A designed antibody Fv and the arginine-rich face of bS20

The feature that stands out on this site is an arginine at the start of a helix, just after a short loop, where both antibody chains converge on it. It belongs to the small ribosomal subunit protein bS20 from Bacteria, a protein that binds ribosomal RNA and is rich in basic side chains.

Target, bS20: MPHIPVHPSAEKRHRQSEKRYAHNHAIKSRAHTAVKQALEAIGGTDRAAAELAMREAEKVLSKAASKGTIPRNTVSRRISRIAIRFHKAHGAAEA
Starting Fv, heavy then light chain: VH: QVQLQQSGAELVRPGTSVKVSCKASGYTDTSFFVEWIKQRPGQGLEWIGVIHPKIRDINYNEKFRVKATLTADKSSSTAYMQLSSLTSDDSAVYFCARDNFQYWGQGTLVTVSA VL: DIVMTQAAPSVPVTPGESVSISCRSSKSLLDDFGDQQLFWFLQRPGQSPQVLIYRASSRASGVPDRFSGSGSGTAFTLRISRVEAEDVGVYYCMQGLEDPYTFGSGTRLEIK

Predicted complex (target, then binder):
């Protein structure tokens, strides 16, 4: 017969912590990938593909900030930097 | 320039509810996060939670998860915080903040008095 | 939750001199993108808090350069040079790394 733990709430909190860590890691990993893909697309010649990738990165980053997974200040800064790079590379007709 | 205007002071009885508003004007369209902060008289600051009205995501400090309800009306650029089942511990000044705490409302004093 | 500690509840200063205010966190505030998620605020008497410093060392818009922030990991410092009368108030550090965002207990700057 298995022993019943004396303090089951500690075991529950541990399991929940592991699940939350894995979920947060996946969100952060997706955000890093979306940023990388946006910067790669911006460095290319296809303006439409670059704009789509930038908008996807903005969406993924904003969601991560809403979930509290990436700091809101960091998300704000990353979105701004991506937009600046896009306009420099593909918005050259606008001063 | 961005301004956050909060609703006026509230004097209420224990066990009731109050709803504080935070209206943005002069806006920044680049940030939709509205943070809420509590300050009891002569004391420090506590973060209550955050709302992103466009994505409709909310995150609460667990301490306030039952006490506070955050909502927003995008068309009027107004965020709301409702405090329920009020006790004397809820007597405080409540602030809203936007754009990574760059802009703050003037504060709303809530006084819970028997 | 991350605990933010401001060991000094008050710091006296003579006008024109410099002062430093310390803040410590219970864990590193370095995020995965290389930013130290530490904010400094000033709350003057009767006013709302005002952000002074983002990311440990970046001054917010309109903040004079006599305010400077430094530190990394778990230890942070706000330095105020050439202190003026309008610098009187309570200084708070806050971590913005993870929810719930948490504040230090505040350090009151007092003119001698």
């Amino acid at each position: 017969m298995p022993h019943i733990p004396v303090h089951p709430s500690a075991e529950k909190r541990h399991r929940q912590s592991e699940k939350r860590y894995a979920h947060n890691h996946a969100i952060k990993s997706r955000a890093h990938t979306a940023v990388k893909q946006a910067l790669e697309a911006i460095g290319g010649t296809d303006r439409a593909a670059a704009e789509l990738a930038m908008r996807e990165a903005e969406k993924v980053l904003s969601k991560a900030a809403s979930k509290g997974t990436i700091p809101r200040n960091t998300v704000s800064r990353r979105i701004s930097r991506i937009a600046i790079r896009f306009h420099k590379a593909h918005g050259a007709a606008e001063a | 320039q961005v301004q956050l205007q909060q609703s006026g002071a509230e004097l209420v009885r224990p066990g009731t509810s109050v709803k504080v508003s935070c209206k943005a004007s002069g806006y920044t369209d680049t940030s939709f996060f509205v943070e809420w902060i509590k300050q009891r008289p002569g004391q420090g600051l506590e973060w209550i939670g955050v709302i992103h009205p466009k994505i409709r995501d909310i995150n609460y400090n667990e301490k306030f998860r039952v006490k506070a309800t955050l909502t927003a009306d995008k068309s009027s650029s107004t965020a709301y915080m409702q405090l329920s089942s009020l006790t004397s511990d809820d007597s405080a000044v409540y602030f809203c903040a936007r754009d990574n705490f760059q802009y703050w409302g003037q504060g709303t004093l809530v006084t819970v008095s028997a | 939750d991350i605990v933010m500690t401001q060991a000094a509840p008050s710091v006296p200063v003579t006008p024109g001199e410099s002062v430093s205010i310390s803040c410590r966190s219970s864990k590193s505030l370095l995020d995965d993108f290389g930013d130290q998620q530490l904010f400094w605020f000033l709350q003057r008497p009767g006013q709302s808090p005002q952000v002074l410093i983002y990311r440990a060392s970046s001054r917010a818009s309109g903040v004079p350069d006599r305010f400077s922030g430094s530190g990394s990991g778990t230890a942070f410092t706000l330095r105020i040079s050439r202190v003026e009368a309008e610098d009187v108030g309570v200084y708070y550090c806050m971590q913005g790394l993870e929810d719930p965002y948490t504040f230090g207990s505040g350090t009151r700057l007092e003119i001698k």

Numbering is sequential along each chain. H: and L: mark the binder's heavy and light chains; residues without a prefix are the target's. Every structure and every outcome described here is computed, and nothing has been measured. Whether any of these designs really binds is unknown.

The arginine is Arg72. In the starting model, H:Glu35 and L:Asp99 form salt bridges with it, H:Phe33 and H:Val50 pack against it, and L:Tyr101 both packs and hydrogen-bonds. Around it, H:Asp57 pairs with Lys63, L:Asp32 with Lys28 and L:Asp35 with Arg77, while L:Phe33 lies over Ile70 and Thr74. Each variant below is compared with the parent sequence, the best design so far. A variant predicted to bind better becomes the new parent sequence; any other is set aside.

The first variant carries two light-chain mutations, L:F33E and L:Y101S. It is predicted to bind far worse than the parent sequence. L:Phe33 packs on His32, Ile70, Thr74 and Arg78, and its backbone hydrogen-bonds to Arg78; L:Tyr101 packs on Arg72 and hydrogen-bonds to it. The variant has no reliable modelled placement, so its new contacts cannot be read. Losing two aromatic surfaces at once probably hurts, though the pair does not show which loss matters more.

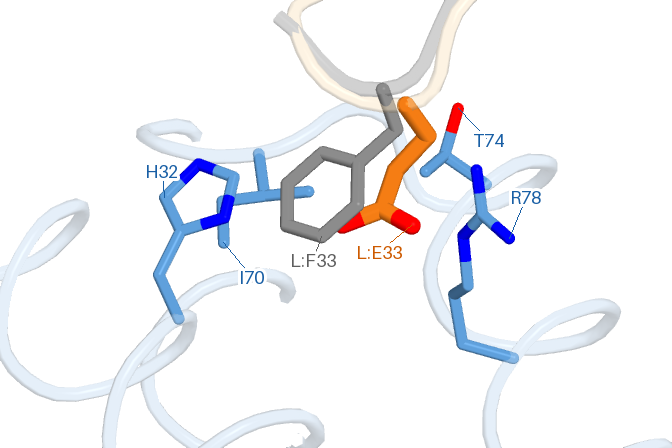
L:F33E laid onto the parent pose, with the old side chain gray, the new one orange and the target's His32, Ile70, Thr74 and Arg78 blue. In every panel, a dashed line is a polar contact in that particular model; the text counts only contacts that most of the models share.

L:D32H and L:D35T come next, together in CDR-L1. The predicted effect is negative, plainly but not drastically so. In the parent sequence L:Asp32 forms a salt bridge with Lys28, and L:Asp35 forms one with Arg77. Neither replacement can be placed dependably. A likely reason for the drop is the loss of negative charge opposite two basic target residues, but the two positions are not separated here.

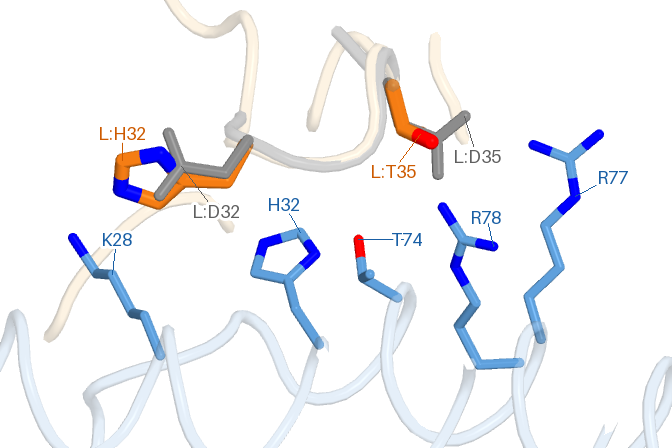
L:D32H and L:D35T beside the target's Lys28, His32, Thr74, Arg77 and Arg78.

A single mutation, L:Y101L, tests the tyrosine of CDR-L3 by itself. This variant is predicted to bind far more weakly. L:Tyr101 packs on Arg72 and hydrogen-bonds both to its side chain and to its backbone. Leucine is greasy enough to pack but has no polar group to hydrogen-bond with and no aromatic ring, which probably accounts for much of the loss. The model of the variant is too uncertain to show what leucine does instead.

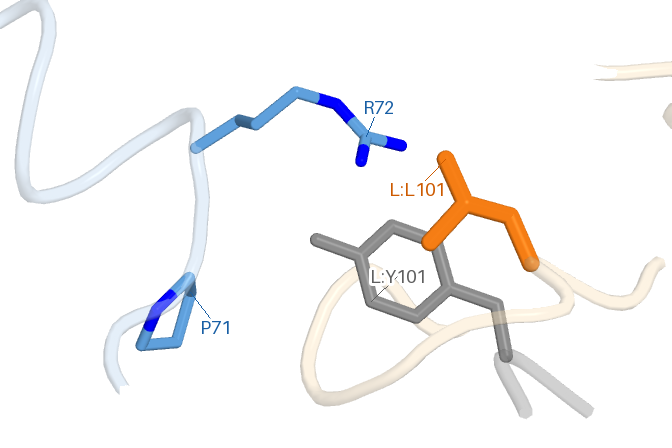
L:Y101L beside the target's Pro71 and Arg72.

The next variant joins H:N59D in CDR-H2 to L:R55E in CDR-L2. Together they are predicted to be strongly deleterious. H:Asn59 makes only loose contact with Ser66, Lys67 and Gly68. L:Arg55 does more: it hydrogen-bonds to Asn73 and packs on Asn73 and Arg77, despite sitting near Arg77's like charge. Acidic replacements might look suited to such a basic surface, yet the prediction goes the other way. With no trustworthy pose, the contacts do not explain why, and neither mutation can be singled out.

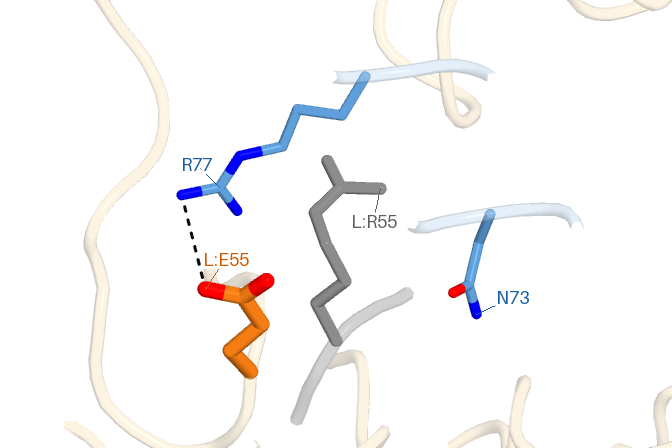
L:R55E beside the target's Asn73 and Arg77.

H:F33K changes one residue in CDR-H1, and the variant is predicted to bind far worse. H:Phe33 packs on Ala65, Ser66 and Arg72. Lysine replaces that aromatic ring with a positively charged chain next to a positively charged arginine, so both the lost ring and the repulsion may contribute. Its actual position is not resolved by the model.

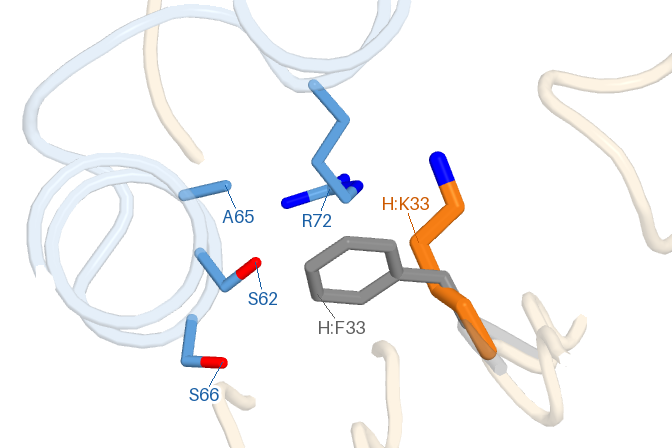
H:F33K laid onto the parent pose, with the target's Ser62, Ala65, Ser66 and Arg72 drawn.

H:I55P is another single mutation, this time in CDR-H2. It is predicted to be heavily deleterious. That is a large effect for a residue that, in the parent sequence, only grazes Ser62, Lys63 and Ser66. Proline offers a smaller side chain, but such light contacts do not account for the size of the drop, and no clear pose of the variant exists to fill the gap.

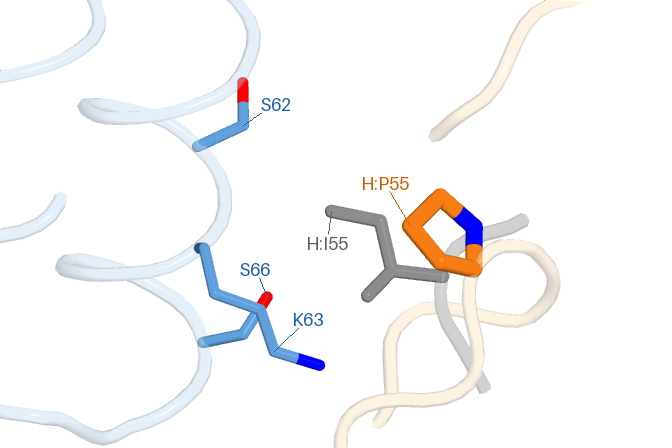
H:I55P laid onto the parent pose, with the target's Ser62, Lys63 and Ser66 drawn.

H:F33L and L:D99F alter both chains around Arg72. The pair is predicted to bind far more weakly than the parent sequence. H:Phe33 packs on Ala65, Ser66 and Arg72, and L:Asp99 forms a salt bridge with Arg72. Leucine gives up the aromatic ring, and phenylalanine gives up both charge and polarity, so Arg72 probably loses favorable company from two sides. The new placement is unclear and the blame cannot be divided.

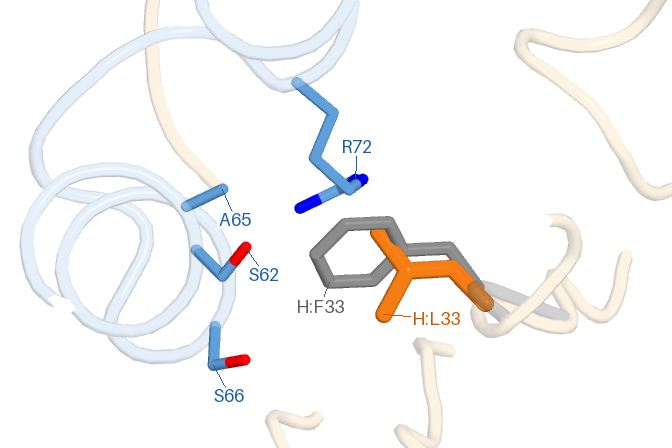
H:F33L laid onto the parent pose, with the target's Ser62, Ala65, Ser66 and Arg72 drawn.

L:D99N changes the same CDR-L3 position by itself, swapping the acid for its neutral amide. This variant is predicted to bind better. The salt bridge between L:Asp99 and Arg72 is replaced by a hydrogen bond from L:Asn99 to Arg72. Elsewhere, H:Asn100 gains a hydrogen bond to Ser76, while L:Phe33 loses its backbone hydrogen bond to Arg78. Asparagine stays polar enough to engage the arginine, but the contacts do not fully explain why it improves on the acid. L:Asn99 is carried forward in the new parent sequence.

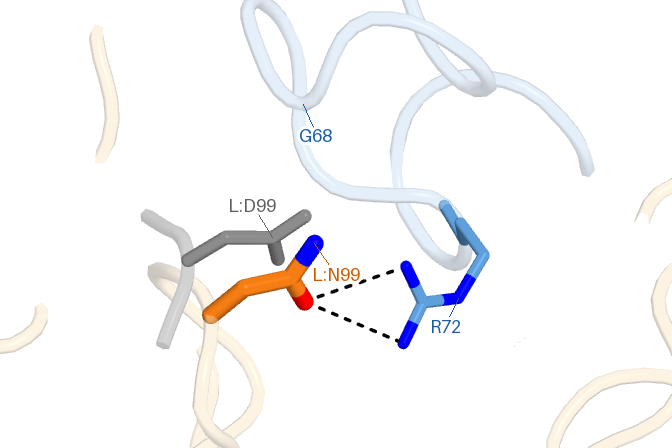
L:D99N beside the target's Gly68 and Arg72.

L:R55K and L:L97F are made together on that background. Their combined predicted effect is strongly negative. L:Lys55 still packs on Asn73 and still sits near Arg77's like charge, but it loses arginine's hydrogen bond to Asn73 and its packing on Arg77. L:Leu97 lightly touches Pro71; L:Phe97 lightly touches Pro71 and Gly68. L:Asn99 now packs on Gly68, and L:Phe39 no longer packs on Asn73. The lost arginine contacts are a plausible part of the cause, but the bulkier L:Phe97 cannot be excluded.

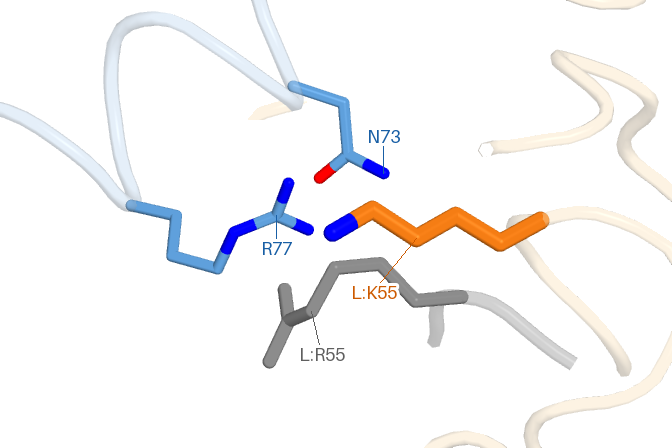
L:R55K beside the target's Asn73 and Arg77.

H:D99S, in CDR-H3, is predicted to be neutral: the variant ranks about level with the parent sequence. Neither H:Asp99 nor H:Ser99 keeps a steady contact with the target, which fits the absence of a clear effect. The parent sequence keeps its aspartate.

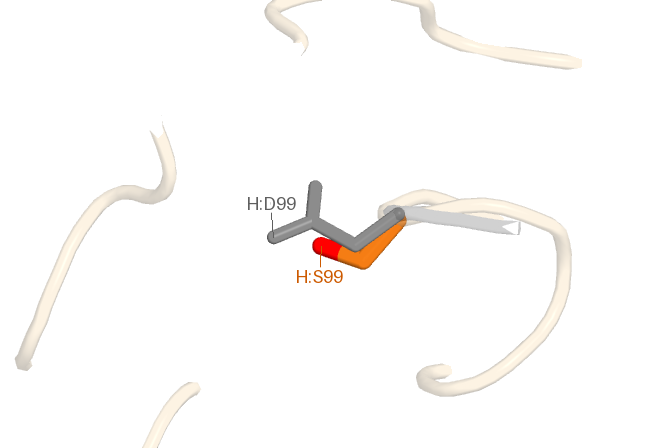
H:D99S, with no target residue close enough to be drawn.

One position along, H:N100D replaces an amide with an acid. It is predicted to bind far worse. H:Asn100 hydrogen-bonds to the backbone of Asn73 and to Ser76, and packs on Asn73. H:Asp100 still packs there and still hydrogen-bonds to Asn73 and Ser76, although the bond to Asn73's backbone is no longer seen. Contacts this similar do not explain so large a drop. The added negative charge is the obvious chemical difference, and it may be what this spot tolerates poorly.

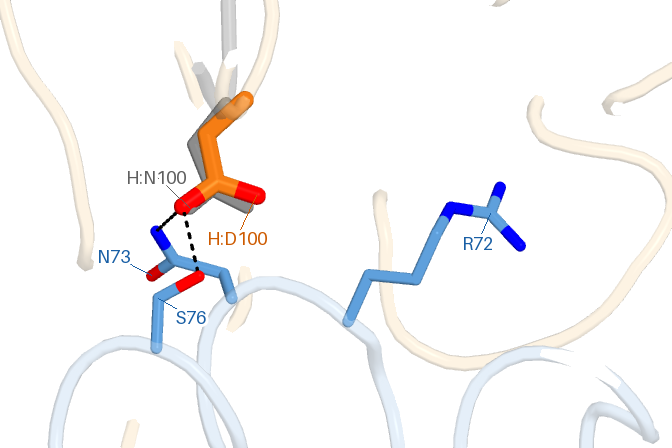
H:N100D beside the target's Arg72, Asn73 and Ser76.

H:E35Y and L:D35S remove an acid from each chain. The variant is predicted to bind far more weakly. H:Glu35 forms a salt bridge with Arg72, and L:Asp35 forms one with Arg77. Neither tyrosine nor serine normally carries a negative charge, so the loss of both charge pairs is a reasonable explanation. The model gives no firm position for either new side chain, and the shares of the two mutations remain unknown.

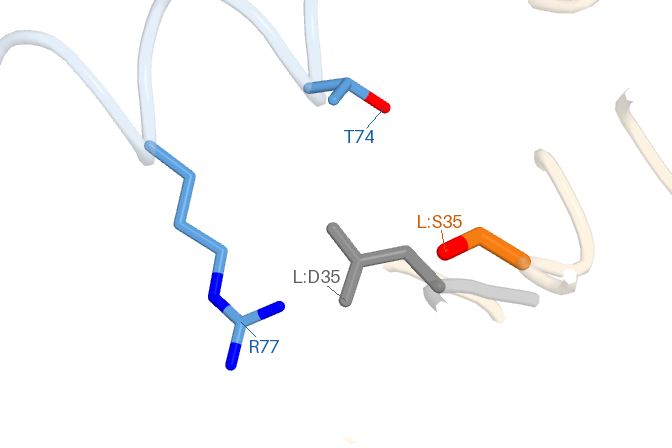
L:D35S beside the target's Thr74 and Arg77.

H:D57L and L:Q37R are also tried as a pair, and the prediction is again far worse binding. In the parent sequence H:Asp57 packs on Ser66 and hydrogen-bonds to it, and L:Gln37 packs on Pro71 and hydrogen-bonds to Thr74. Leucine cannot replace the aspartate's polar contact, while arginine brings extra positive charge to an already basic surface. Either could be harmful; the uncertain pose does not settle it.

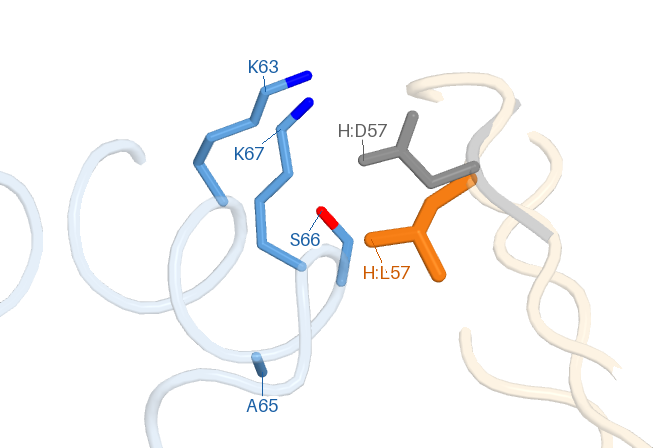
H:D57L laid onto the parent pose, with the target's Lys63, Ala65, Ser66 and Lys67 drawn.

H:H52Y and H:R56G both fall in CDR-H2. Together they are predicted to bind far better than the parent sequence. H:His52 merely brushes Ser62, whereas H:Tyr52 packs on Ala65, Ser66 and Arg72 and hydrogen-bonds to Arg72 and to the backbone of Ala65. Residue H:56 has no steady contact before or after. Nearby, H:Phe32 now packs on Glu58 and Ile79, and H:Phe33 trades Ala65 and Ser66 for Val75; H:Asn100 loses its bond to the backbone of Asn73. Tyrosine's larger aromatic, polar side chain is a natural candidate for the gain, though this pair alone cannot prove it. Both mutations enter the parent sequence, alongside L:Asn99.

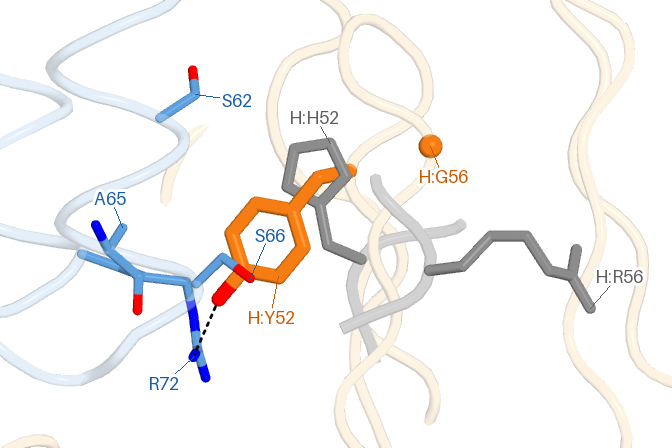
H:H52Y and H:R56G beside the target's Ser62, Ala65, Ser66 and Arg72.

H:D29S sits in CDR-H1, at the edge of the interface. It is predicted to bind worse. H:Asp29 lies loosely near Arg55, and serine makes no steady contact. H:Phe32 also loses Glu58 and Ile79, while H:Phe33 returns from Val75 to Ala65 and Ser66, and H:Asn100 regains its bond to the backbone of Asn73. Removing a negative charge near Arg55 may contribute, perhaps along with the shift of the phenylalanines.

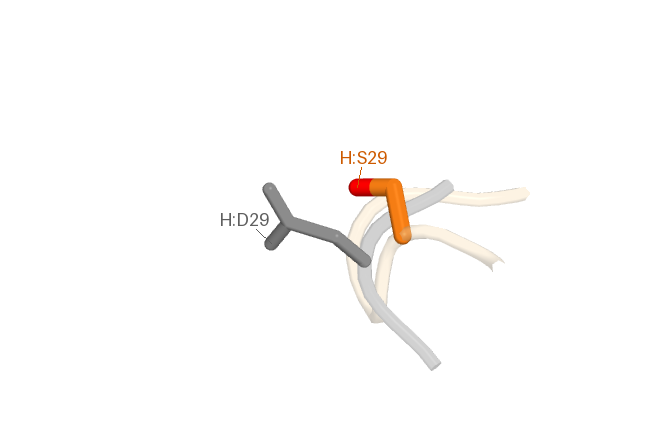
H:D29S, with the old binder laid onto the new pose and no target residue close enough to be drawn.

H:Y52H restores histidine at position 52 while keeping H:Gly56. The variant is predicted to bind worse than the parent sequence. H:His52 only skims Ser62 and Ser66, without tyrosine's packing or its hydrogen bonds to Arg72 and Ala65. The two H:Phe residues and H:Asn100 rearrange just as they do with H:D29S. Because only position 52 changes, the comparison supports a real share for H:Tyr52 in the predicted gain; how much H:Gly56 adds stays open.

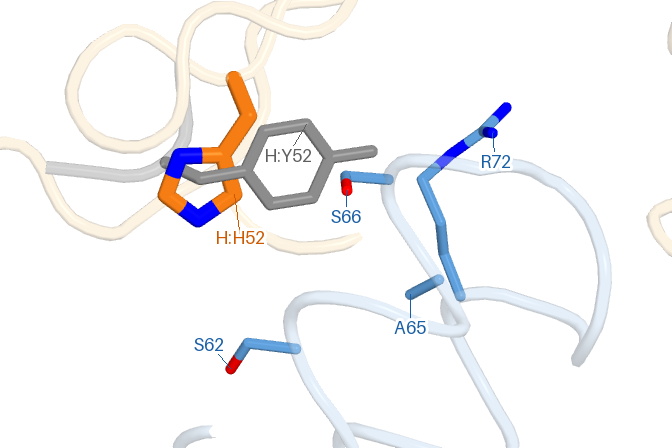
H:Y52H beside the target's Ser62, Ala65, Ser66 and Arg72.

H:Y52W and L:Y101E replace two tyrosines that meet Arg72. The predicted effect is strongly negative. H:Trp52 packs only on Ser66, without tyrosine's hydrogen bonds. L:Glu101 forms a salt bridge with Arg72 in place of L:Tyr101's packing and hydrogen bond. The whole pose shifts, and H:Phe32 and H:Phe33 lose their contacts with Glu58, Ile79 and Val75. A new charge pair evidently does not offset the other changes in this prediction, but the two mutations cannot be judged separately.

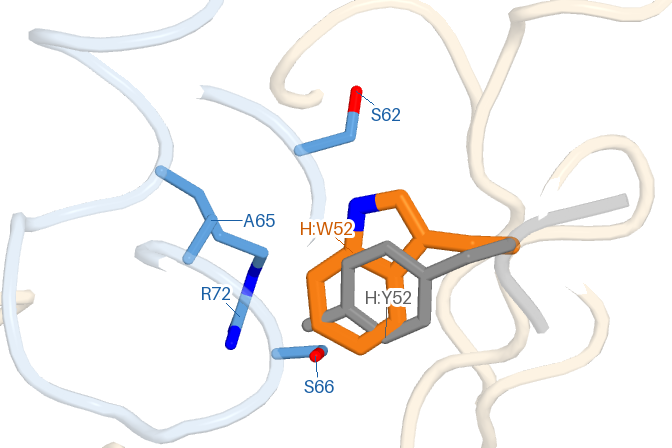
H:Y52W beside the target's Ser62, Ala65, Ser66 and Arg72.

The best design overall is therefore the parent sequence carrying L:D99N, H:H52Y and H:R56G, predicted to bind far better than the starting Fv.

Best design, heavy then light chain: VH: QVQLQQSGAELVRPGTSVKVSCKASGYTDTSFFVEWIKQRPGQGLEWIGVIYPKIGDINYNEKFRVKATLTADKSSSTAYMQLSSLTSDDSAVYFCARDNFQYWGQGTLVTVSA VL: DIVMTQAAPSVPVTPGESVSISCRSSKSLLDDFGDQQLFWFLQRPGQSPQVLIYRASSRASGVPDRFSGSGSGTAFTLRISRVEAEDVGVYYCMQGLENPYTFGSGTRLEIK

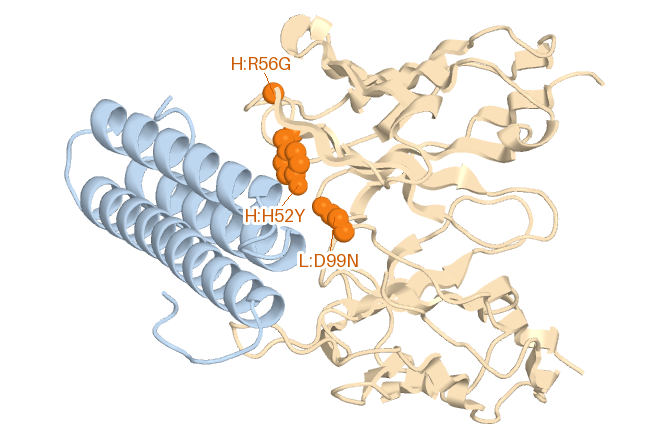
The whole final complex, with the target pale blue, the binder pale orange and the side chains that differ from the start shown as orange spheres.

What the predictions favor on this face of bS20 is a binder that surrounds Arg72 with a mixture of aromatic, polar and acidic side chains. Tyrosine is favored at H:52, where histidine alone is predicted to be worse and tryptophan does poorly in a pair. It is also favored at L:101: leucine alone is strongly disfavored, and serine and glutamate fare badly in pairs. At L:99 the neutral, polar asparagine is preferred to aspartate, so more negative charge beside Arg72 is not automatically better.

Aromatic side chains also suit H:33 and L:33. Lysine at H:33 is clearly disfavored by itself, while the evidence against leucine there, and against glutamate at L:33, comes from pairs. Acids seem worth keeping at H:35, H:57, L:32 and L:35, facing Arg72, Lys63, Lys28 and Arg77, though each was changed only alongside another residue. H:Asp29, near Arg55, has support from a single mutation.

Asparagine is favored at H:100, where even the closely related aspartate is predicted to cost a great deal. Isoleucine is preferred to proline at H:55, and arginine at L:55 looks better than lysine or glutamate, again only from pairs. H:99 appears free to vary, at least between aspartate and serine. The main things to avoid are stripping the aromatic residues around Arg72, removing acids that face basic residues, and assuming that any added acid will help because the target is basic.